# A nanobody against a sigma-70 region 4 protein

Let's begin with the surface our nanobody covers. The target is an RNA polymerase sigma-70 region 4 domain-containing protein from Bradyrhizobium canariense. The binder lies along a helix that is polar at one end and rich in alanine, leucine and valine farther on. Every structure here is computed, and every verdict on binding comes from prediction rather than measurement.

Here is the target: MSERNQNILKRRRTGESFGAIGKSLGISAPRVRQIVEREQARQQRAAELVQAAALPEQPNILHLPPRLRAMMARACDKQDFKPQDILDLHYTPAMFMTRLPGFCRRDWRDLDAWLRAAGLSLERPLGTASWQRGRSCLDGLEDTKQRNPESAGSFRRHIG

And here is the starting nanobody: QVQLQESGGGLVQAGGSLRLSCAASGRTSSIGIVGWFRKAPGKEREFVAAILLKDDSAYYADSVKGRFAFSRDNAKNTVYLQMNSLKPEDTAVYYCVALASDSDDYSSIFYKAYWGQGTQVTVSS

In silico complex, binder last:
């Protein structure tokens, strides 16, 4: 499966059309396009994460998933924001949820992990833990899916 | 808790080939991505290539694309970098890096990077 997808990408890179590839494999041209785009994105993300490990500043923005990185860049009004820039927003947990459309619990988890890697935290000495209880990611209905009923701290993709 | 050992460096004439090895030991099941960097005297560390172990998807820097290729031996937990058509400007210490995730989900941003000690590659003109 992955070997086929890599071959599809290779054929595309040598100039073969989506239609020609699809005809030879018995799949639609749009499906071929999806495969090519996904494979390119996977290769680019792997390279990005490797490059992040070598940057002098750790952690850095390349660790953040692209969607979360874009949201934080917009919030901080700069593309090369630092962990301290997040704290300097002075956002309460509620402000993350209300000012950043689509900001969800996975974004909290990822942002918190990134800040903790820098020795920082959104938690305050007298603050509440409510920001850790932000809304679920809305890939579908918030109340219905992805959680294994037996695993309170786990869900469909598990611990992360 | 992951250790990496590079090998396969050495002296080679321009136009020659070498195969670098990056052997992993310890808790290797969490390694999802392996990459290579190189460092030449007086230059900044340069990204060379990365491979996603799940499906062997690989990305190469433009300076090595078409000349370098990954392969691997899962039984030995080893990733190879085949380096062909070597040039004097490929002379550097080559480092492998392994990225290990603490979670089952590749979308997690928290990972640990483990570095090898490096292997010298010298390409004479």
């Amino acid at each position: 499966m992955s070997e086929r997808n890599q071959n599809i990408l290779k054929r595309r890179r040598t100039g073969e059309s989506f239609g020609a590839i699809g005809k030879s494999l018995g799949i639609s041209a749009p499906r071929v396009r999806q495969i090519v785009e996904r494979e390119q994105a996977r290769q680019q993300r792997a390279a990005e994460l490797v490059q992040a490990a070598a940057l002098p500043e750790q952690p850095n923005i390349l660790h953040l998933p692209p969607r979360l990185r874009a949201m934080m860049a917009r919030a901080c009004d700069k593309q090369d924001f630092k962990p301290q820039d997040i704290l300097d927003l002075h956002y309460t947990p509620a402000m993350f949820m209300t000012r950043l459309p689509g900001f969800c619990r996975r974004d909290w988890r990822d942002l918190d992990a990134w800040l903790r890697a820098a020795g920082l935290s959104l938690e305050r000495p007298l603050g509440t833990a409510s920001w850790q209880r932000g809304r679920s990611c809305l890939d579908g209905l918030e109340d219905t899916k992805q959680r294994n009923p037996e695993s309170a701290g786990s869900f469909r993709r598990h611990i992360g | 808790q992951v250790q990496l050992q590079e090998s396969g460096g050495g002296l080679v004439q321009a136009g020659g080939s070498l195969r670098l090895s990056c052997a992993a030991s310890g808790r290797t099941s969490s390694i999802g991505i392996v990459g290579w960097f190189r460092k030449a005297p007086g230059k900044e560390r340069e990204f060379v290539a990365a491979i996603l172990l799940k499906d062997d998807s690989a990305y190469y820097a433009d300076s090595v694309k078409g000349r370098f290729a990954f392969s691997r031996d899962n039984a030995k937990n080893t990733v190879y970098l085949q380096m062909n058509s070597l040039k004097p400007e490929d002379t550097a210490v080559y480092y492998c890096v392994a990225l290990a995730s603490d979670s089952d989900d590749y979308s997690s941003i928290f990972y640990k990077a483990y570095w090898g000690q490096g292997t010298q590659v010298t390409v004479s003109s």

Numbering runs sequentially along each chain, with no antibody scheme. We compare each design with the best so far, the working design.

## CDR2 and CDR3 across the helix

Our first design has two edits, S57G in CDR2 and S107L in CDR3. The binder's S57 grazes target Q6, E39, R42 and Q43, while its S107 grazes target P65 and D110. Due to this pair, the predicted interaction is reinforced, and we carry both forward. G57 still brushes Q6 and Q43, L107 packs against target A46, and binder D55 loses a backbone hydrogen bond to Q6. The new nonpolar contact may be what helps, though we can't separate the edits.

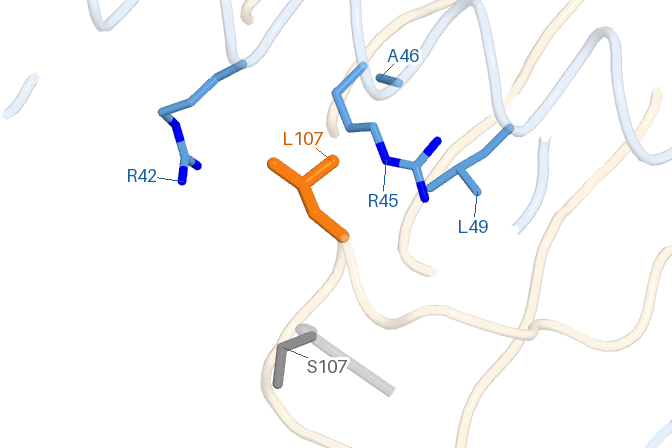
S107L, with the old binder overlaid on the new pose, shows the old side chain in gray, the new in orange, and target R42, R45, A46 and L49 in blue. Throughout, dashed lines are the polar contacts of just the one model drawn; the text goes by what most predictions agree on, which may be fewer bonds.

Next comes D55S in CDR2. This aspartate forms a salt bridge with target R42 but also sits near the like-charged E39. Carrying D55S, the binder is expected to attach about as firmly, so we keep aspartate. Serine makes a hydrogen bond to E39 and a backbone hydrogen bond to target R13, while binder I109 loses contact with target D110. Giving up an attraction and a repulsion together may roughly cancel.

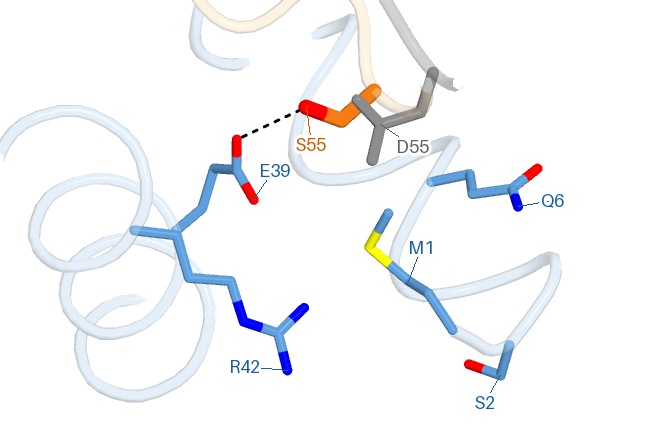
D55S is shown with target S2, Q6, E39 and R42.

Now consider I109T in CDR3, where isoleucine rests against target L64, P65 and D110. Following I109T, the modelled complex shows essentially unchanged binding, and the working design stands. Threonine only skims target A113, which suggests that the isoleucine's contacts bring little net benefit.

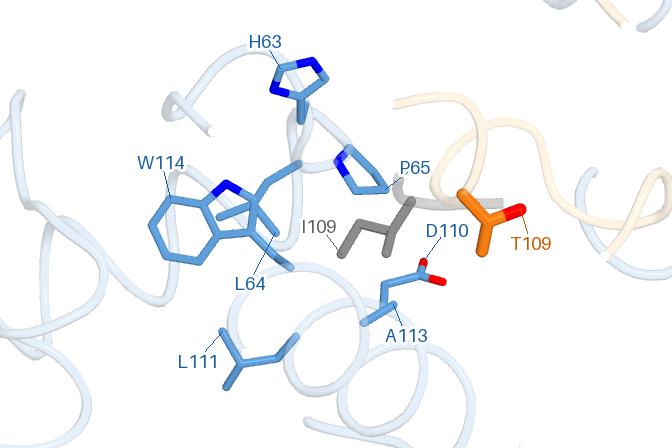
I109T is shown with target H63, L64, P65, D110 and A113.

Back in CDR2, we try G57L, replacing the glycine that brushes target Q6 and Q43. G57L is predicted to be strongly unfavorable for binding, so glycine stays. No reliable pose emerges, leaving us no contacts to read. Since serine and glycine both fit, leucine may be too bulky for this polar corner.

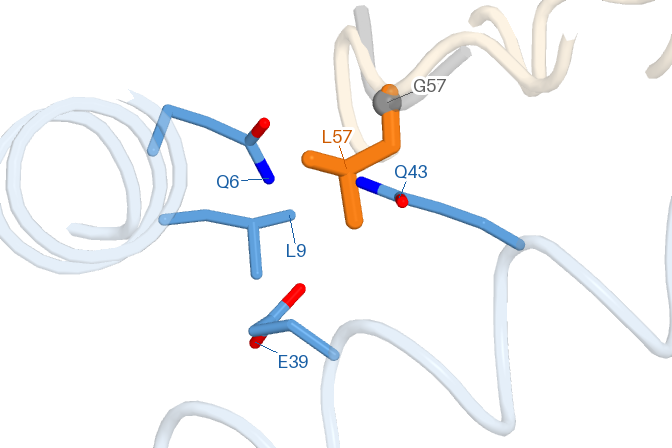
G57L is overlaid on the earlier pose, near target Q6, L9, E39 and Q43.

We then pair I33V in CDR1 with Y59W in CDR2. The isoleucine sits on target A46, and the tyrosine lies along Q43, Q44 and A47. The sequence containing both is predicted to bind more loosely, and we set it aside. V33 only grazes A46 and V50, while W59 retains just A47. Both cover the helix less well, so either could be responsible.

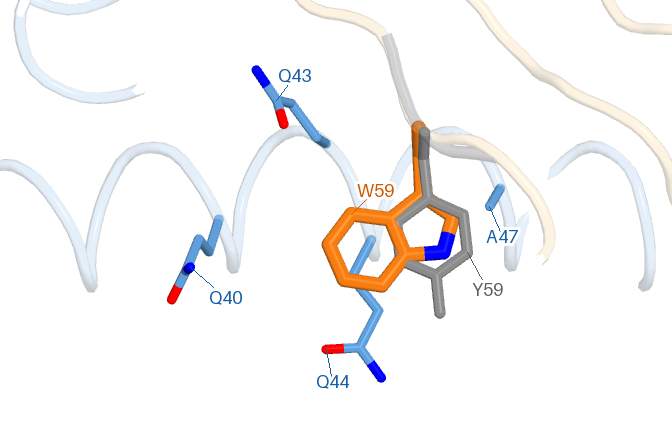
Y59W is shown with target Q40, Q43, Q44 and A47.

## CDR3 and its neighbors on the target

We return to the isoleucine lying against target L64, P65 and D110, this time with I109P. Due to I109P, the computed interaction is strengthened, and this becomes our working design. Proline settles against target H63, and binder Y111 gains both packing against target A53 and a hydrogen bond to its backbone. Proline restricts the binder's backbone, so it may hold the loop in a shape that seats Y111 better. That would also explain why threonine offered no gain.

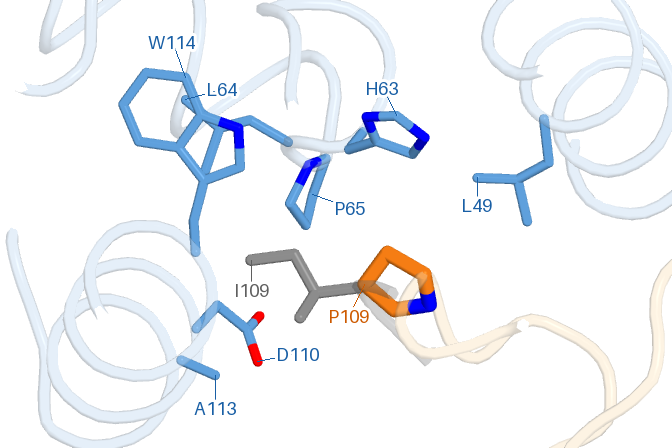
I109P is shown with target L49, H63, L64, P65 and D110.

Nearby we try Y106R. The binder's tyrosine both hydrogen-bonds to target R42 and lies against it. Carrying Y106R, the binder is predicted to hold on with about equal firmness, and we retain tyrosine. The arginine finds no lasting partner, and the pose moves. Binder L107 leaves R42 and A46, and Y111 loses its hydrogen bond to the backbone of target L49, while binder F110 gains target W114. That gain may compensate, but the contacts don't fully explain the tie.

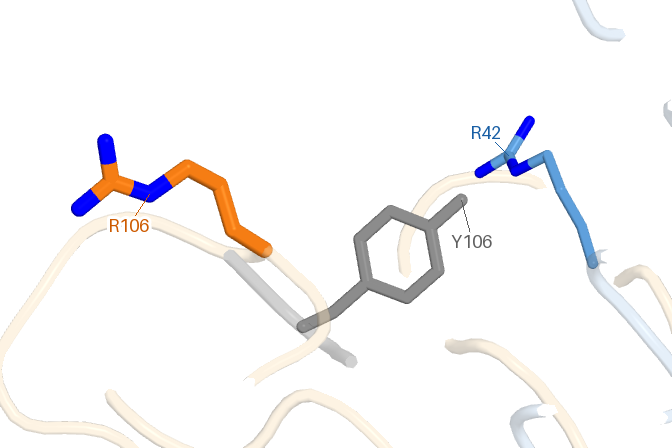
Y106R is shown with target R42.

Next we combine L107S and F110N. In the working design, binder L107 nestles among target R42, R45, A46 and L49, and binder F110 covers target A113 and A117. Following these edits, the complex shows impaired predicted binding, so we keep neither. S107 merely brushes R45 and H63, N110 has no persistent contact, and Y111 stops packing on A53. Smaller polar groups probably cover these nonpolar patches poorly, though we can't apportion the loss.

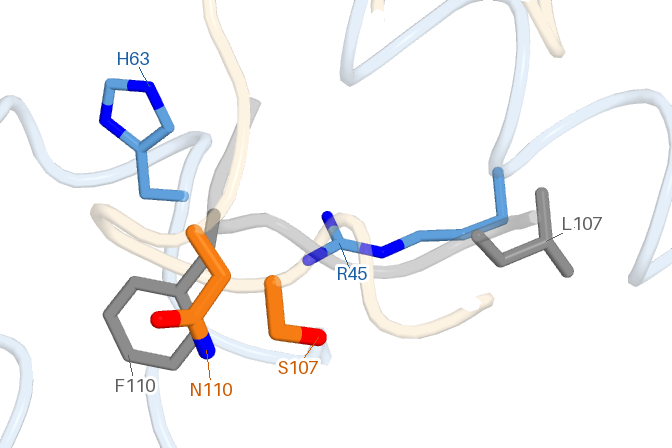
L107S and F110N are shown with target R45 and H63, the old binder overlaid on the new pose.

## The helix face around A46 and V50

Here we take L52F in CDR2 with L99F in CDR3. Binder L52 touches target A46, and binder L99 meets L49 and V50. The pair is predicted to be highly unfavorable for binding, and both leucines stay. The model cannot place this binder with confidence. Either rigid ring might crowd the helix, but that is only an inference.

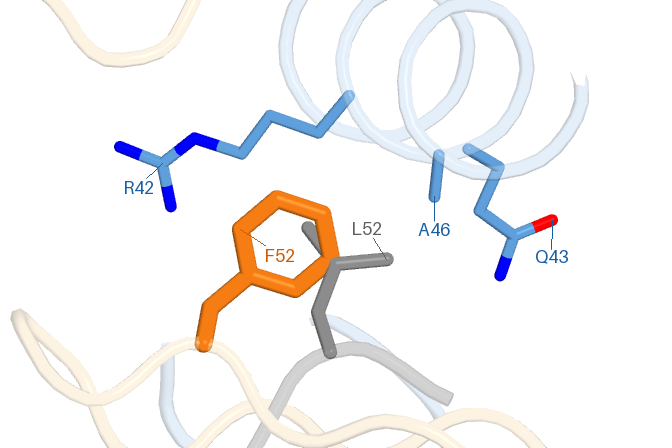
L52F is shown with target R42, Q43 and A46.

Now take G35T in CDR1, where glycine makes glancing contact with target V50. The sequence containing G35T is expected to bind far more loosely, and we leave it behind. There is no dependable pose to inspect. Perhaps V50 needs the space that glycine leaves open, or the nanobody's own fold needs glycine here.

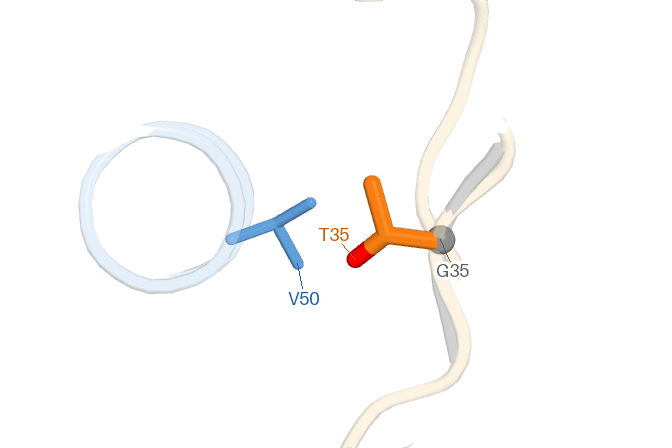
G35T is overlaid on the earlier pose, beside target V50.

Our next pair is L52D and Y106F. The leucine rests on target A46, and the tyrosine packs against R42 and hydrogen-bonds to it. Due to these edits, the modelled interaction is undermined, and the working design stands. D52 only skims R42 and A46, and F106 has no stable contact. The pose shifts, with binder F37 losing target Q51 and L107 losing R42 and R45, although D55 regains its backbone hydrogen bond to Q6. Since Y106R also gave up R42 at no clear predicted cost, I suspect the charge beside nonpolar A46, but aspartate is never tested alone.

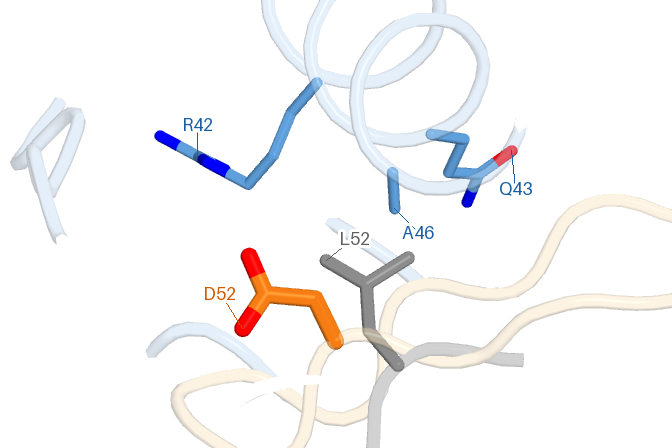
L52D is shown with target R42, Q43 and A46.

Then come L99M and P109V, replacing the leucine on target L49 and V50 and the proline on target H63. Carrying both, the binder is predicted to attach much less firmly, so we drop them. No trustworthy pose is found. Valine lacks proline's constraint, but isoleucine and threonine both allowed a pose earlier. That casts some suspicion on methionine, which may fit less snugly than leucine.

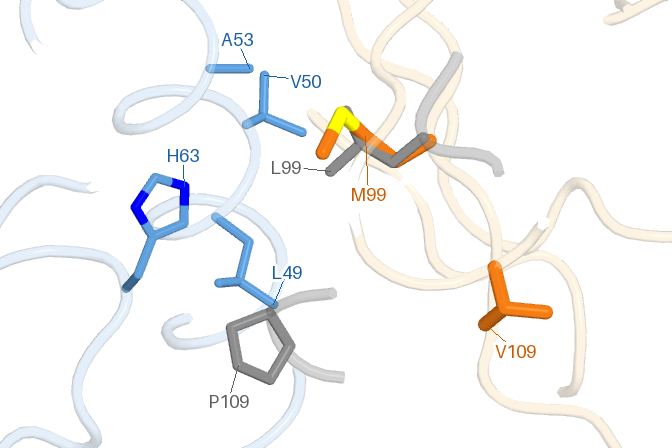
L99M and P109V are overlaid on the earlier pose, near target L49, V50, A53 and H63.

We revisit the glycine bordering target V50 with G35Y. Following this edit, the complex shows severely impaired binding in the prediction, and glycine remains. Again the binder cannot be placed reliably. Threonine and tyrosine differ greatly in size yet fare alike, suggesting that there is little room for a side chain.

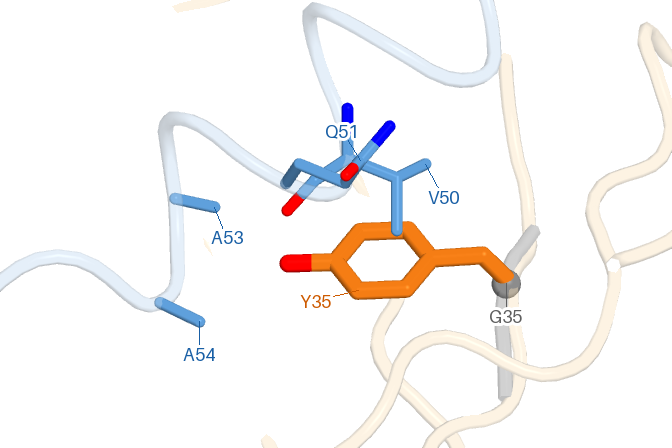
G35Y is overlaid on the earlier pose, near target V50, Q51, A53 and A54.

## From the helix face out to H63 and A117

Now we combine A50W in CDR2 with P109Y. The binder's alanine sits against target A47 and V50, and its proline against H63. Together, the edits are predicted to be unfavorable for binding, and we adopt neither. W50 spreads over Q43, A46, A47 and V50, whereas Y109 only grazes target L49 and D110. As the pose moves, binder D55 picks up target S2 and binder A113 picks up A53, but framework F37 loses Q51, and F47 loses A47 and Q51. Tryptophan may wedge the framework away, and losing proline may also matter.

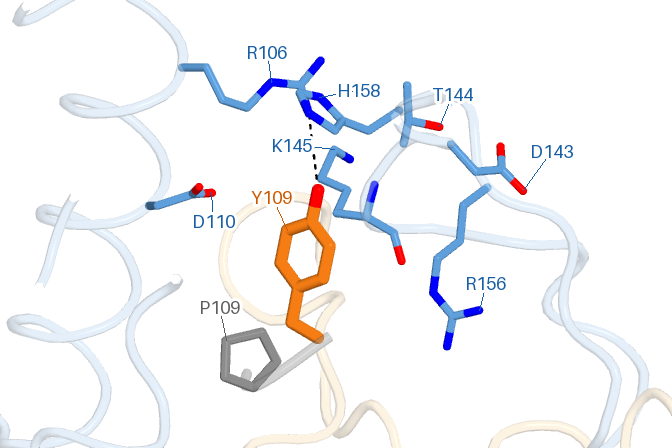
P109Y is shown with target R106, D110, D143 and H158, the old binder overlaid on the new pose.

Within CDR3, we pair F110V with A113L. The binder's F110 covers target A113 and A117, while the binder's own A113 lightly touches target A53. The sequence containing this pair is predicted to bind much more loosely, so it isn't carried forward. V110 retains only target A113. L113 now packs on A53, but Y111 loses both its packing and its hydrogen bond there. Other contacts appear, from binder R45 to target A54, D55 to S2, and P109 to D110, evidently without compensating. Leucine may displace Y111 while valine leaves a patch uncovered.

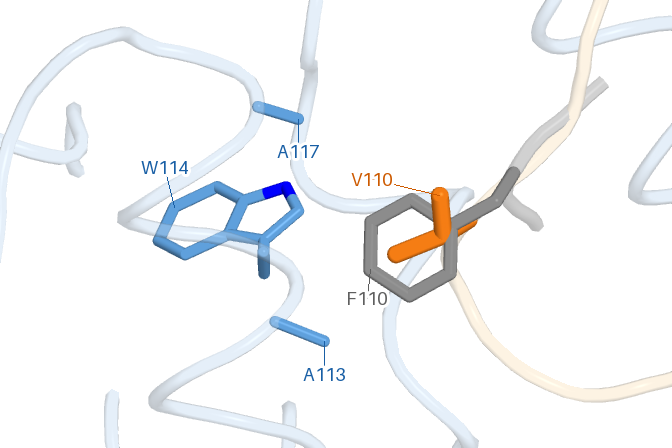
F110V is shown with target A113, W114 and A117.

## The interface as a whole

The best design overall carries S57G, S107L and I109P. It is predicted to bind far better than the start, with a confidently modelled interface.

Here is its sequence: QVQLQESGGGLVQAGGSLRLSCAASGRTSSIGIVGWFRKAPGKEREFVAAILLKDDGAYYADSVKGRFAFSRDNAKNTVYLQMNSLKPEDTAVYYCVALASDSDDYLSPFYKAYWGQGTQVTVSS

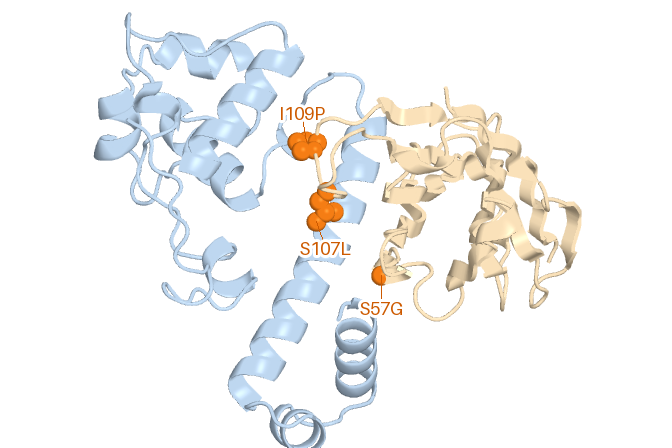
The final complex has the target in pale blue, the binder in pale orange, and the changed side chains as orange spheres.

So what does this target want? The predictions favor close nonpolar cover of its helix from A46 to A54, supplied by binder I33, A50, L52, L99 and L107 and the framework aromatics F37, F47 and W115. Binder Y59 extends that cover over Q43 and Q44. In CDR3, they favor proline at 109, an aromatic at 110 against target A113 and A117, and a tyrosine at 111 that hydrogen-bonds to H63 and to the backbone of L49 and A53. Several of these preferences rest on paired edits or on contacts alone.

The polar contacts with target R42 look more negotiable, since binder positions 55 and 106 each tolerate a substitution. The predictions argue against replacing G35 or putting bulk at 57. More tentatively, they disfavor larger residues at binder positions 50 and 113, a charge at 52, replacing L99, and anything that pulls Y111 away from target A53.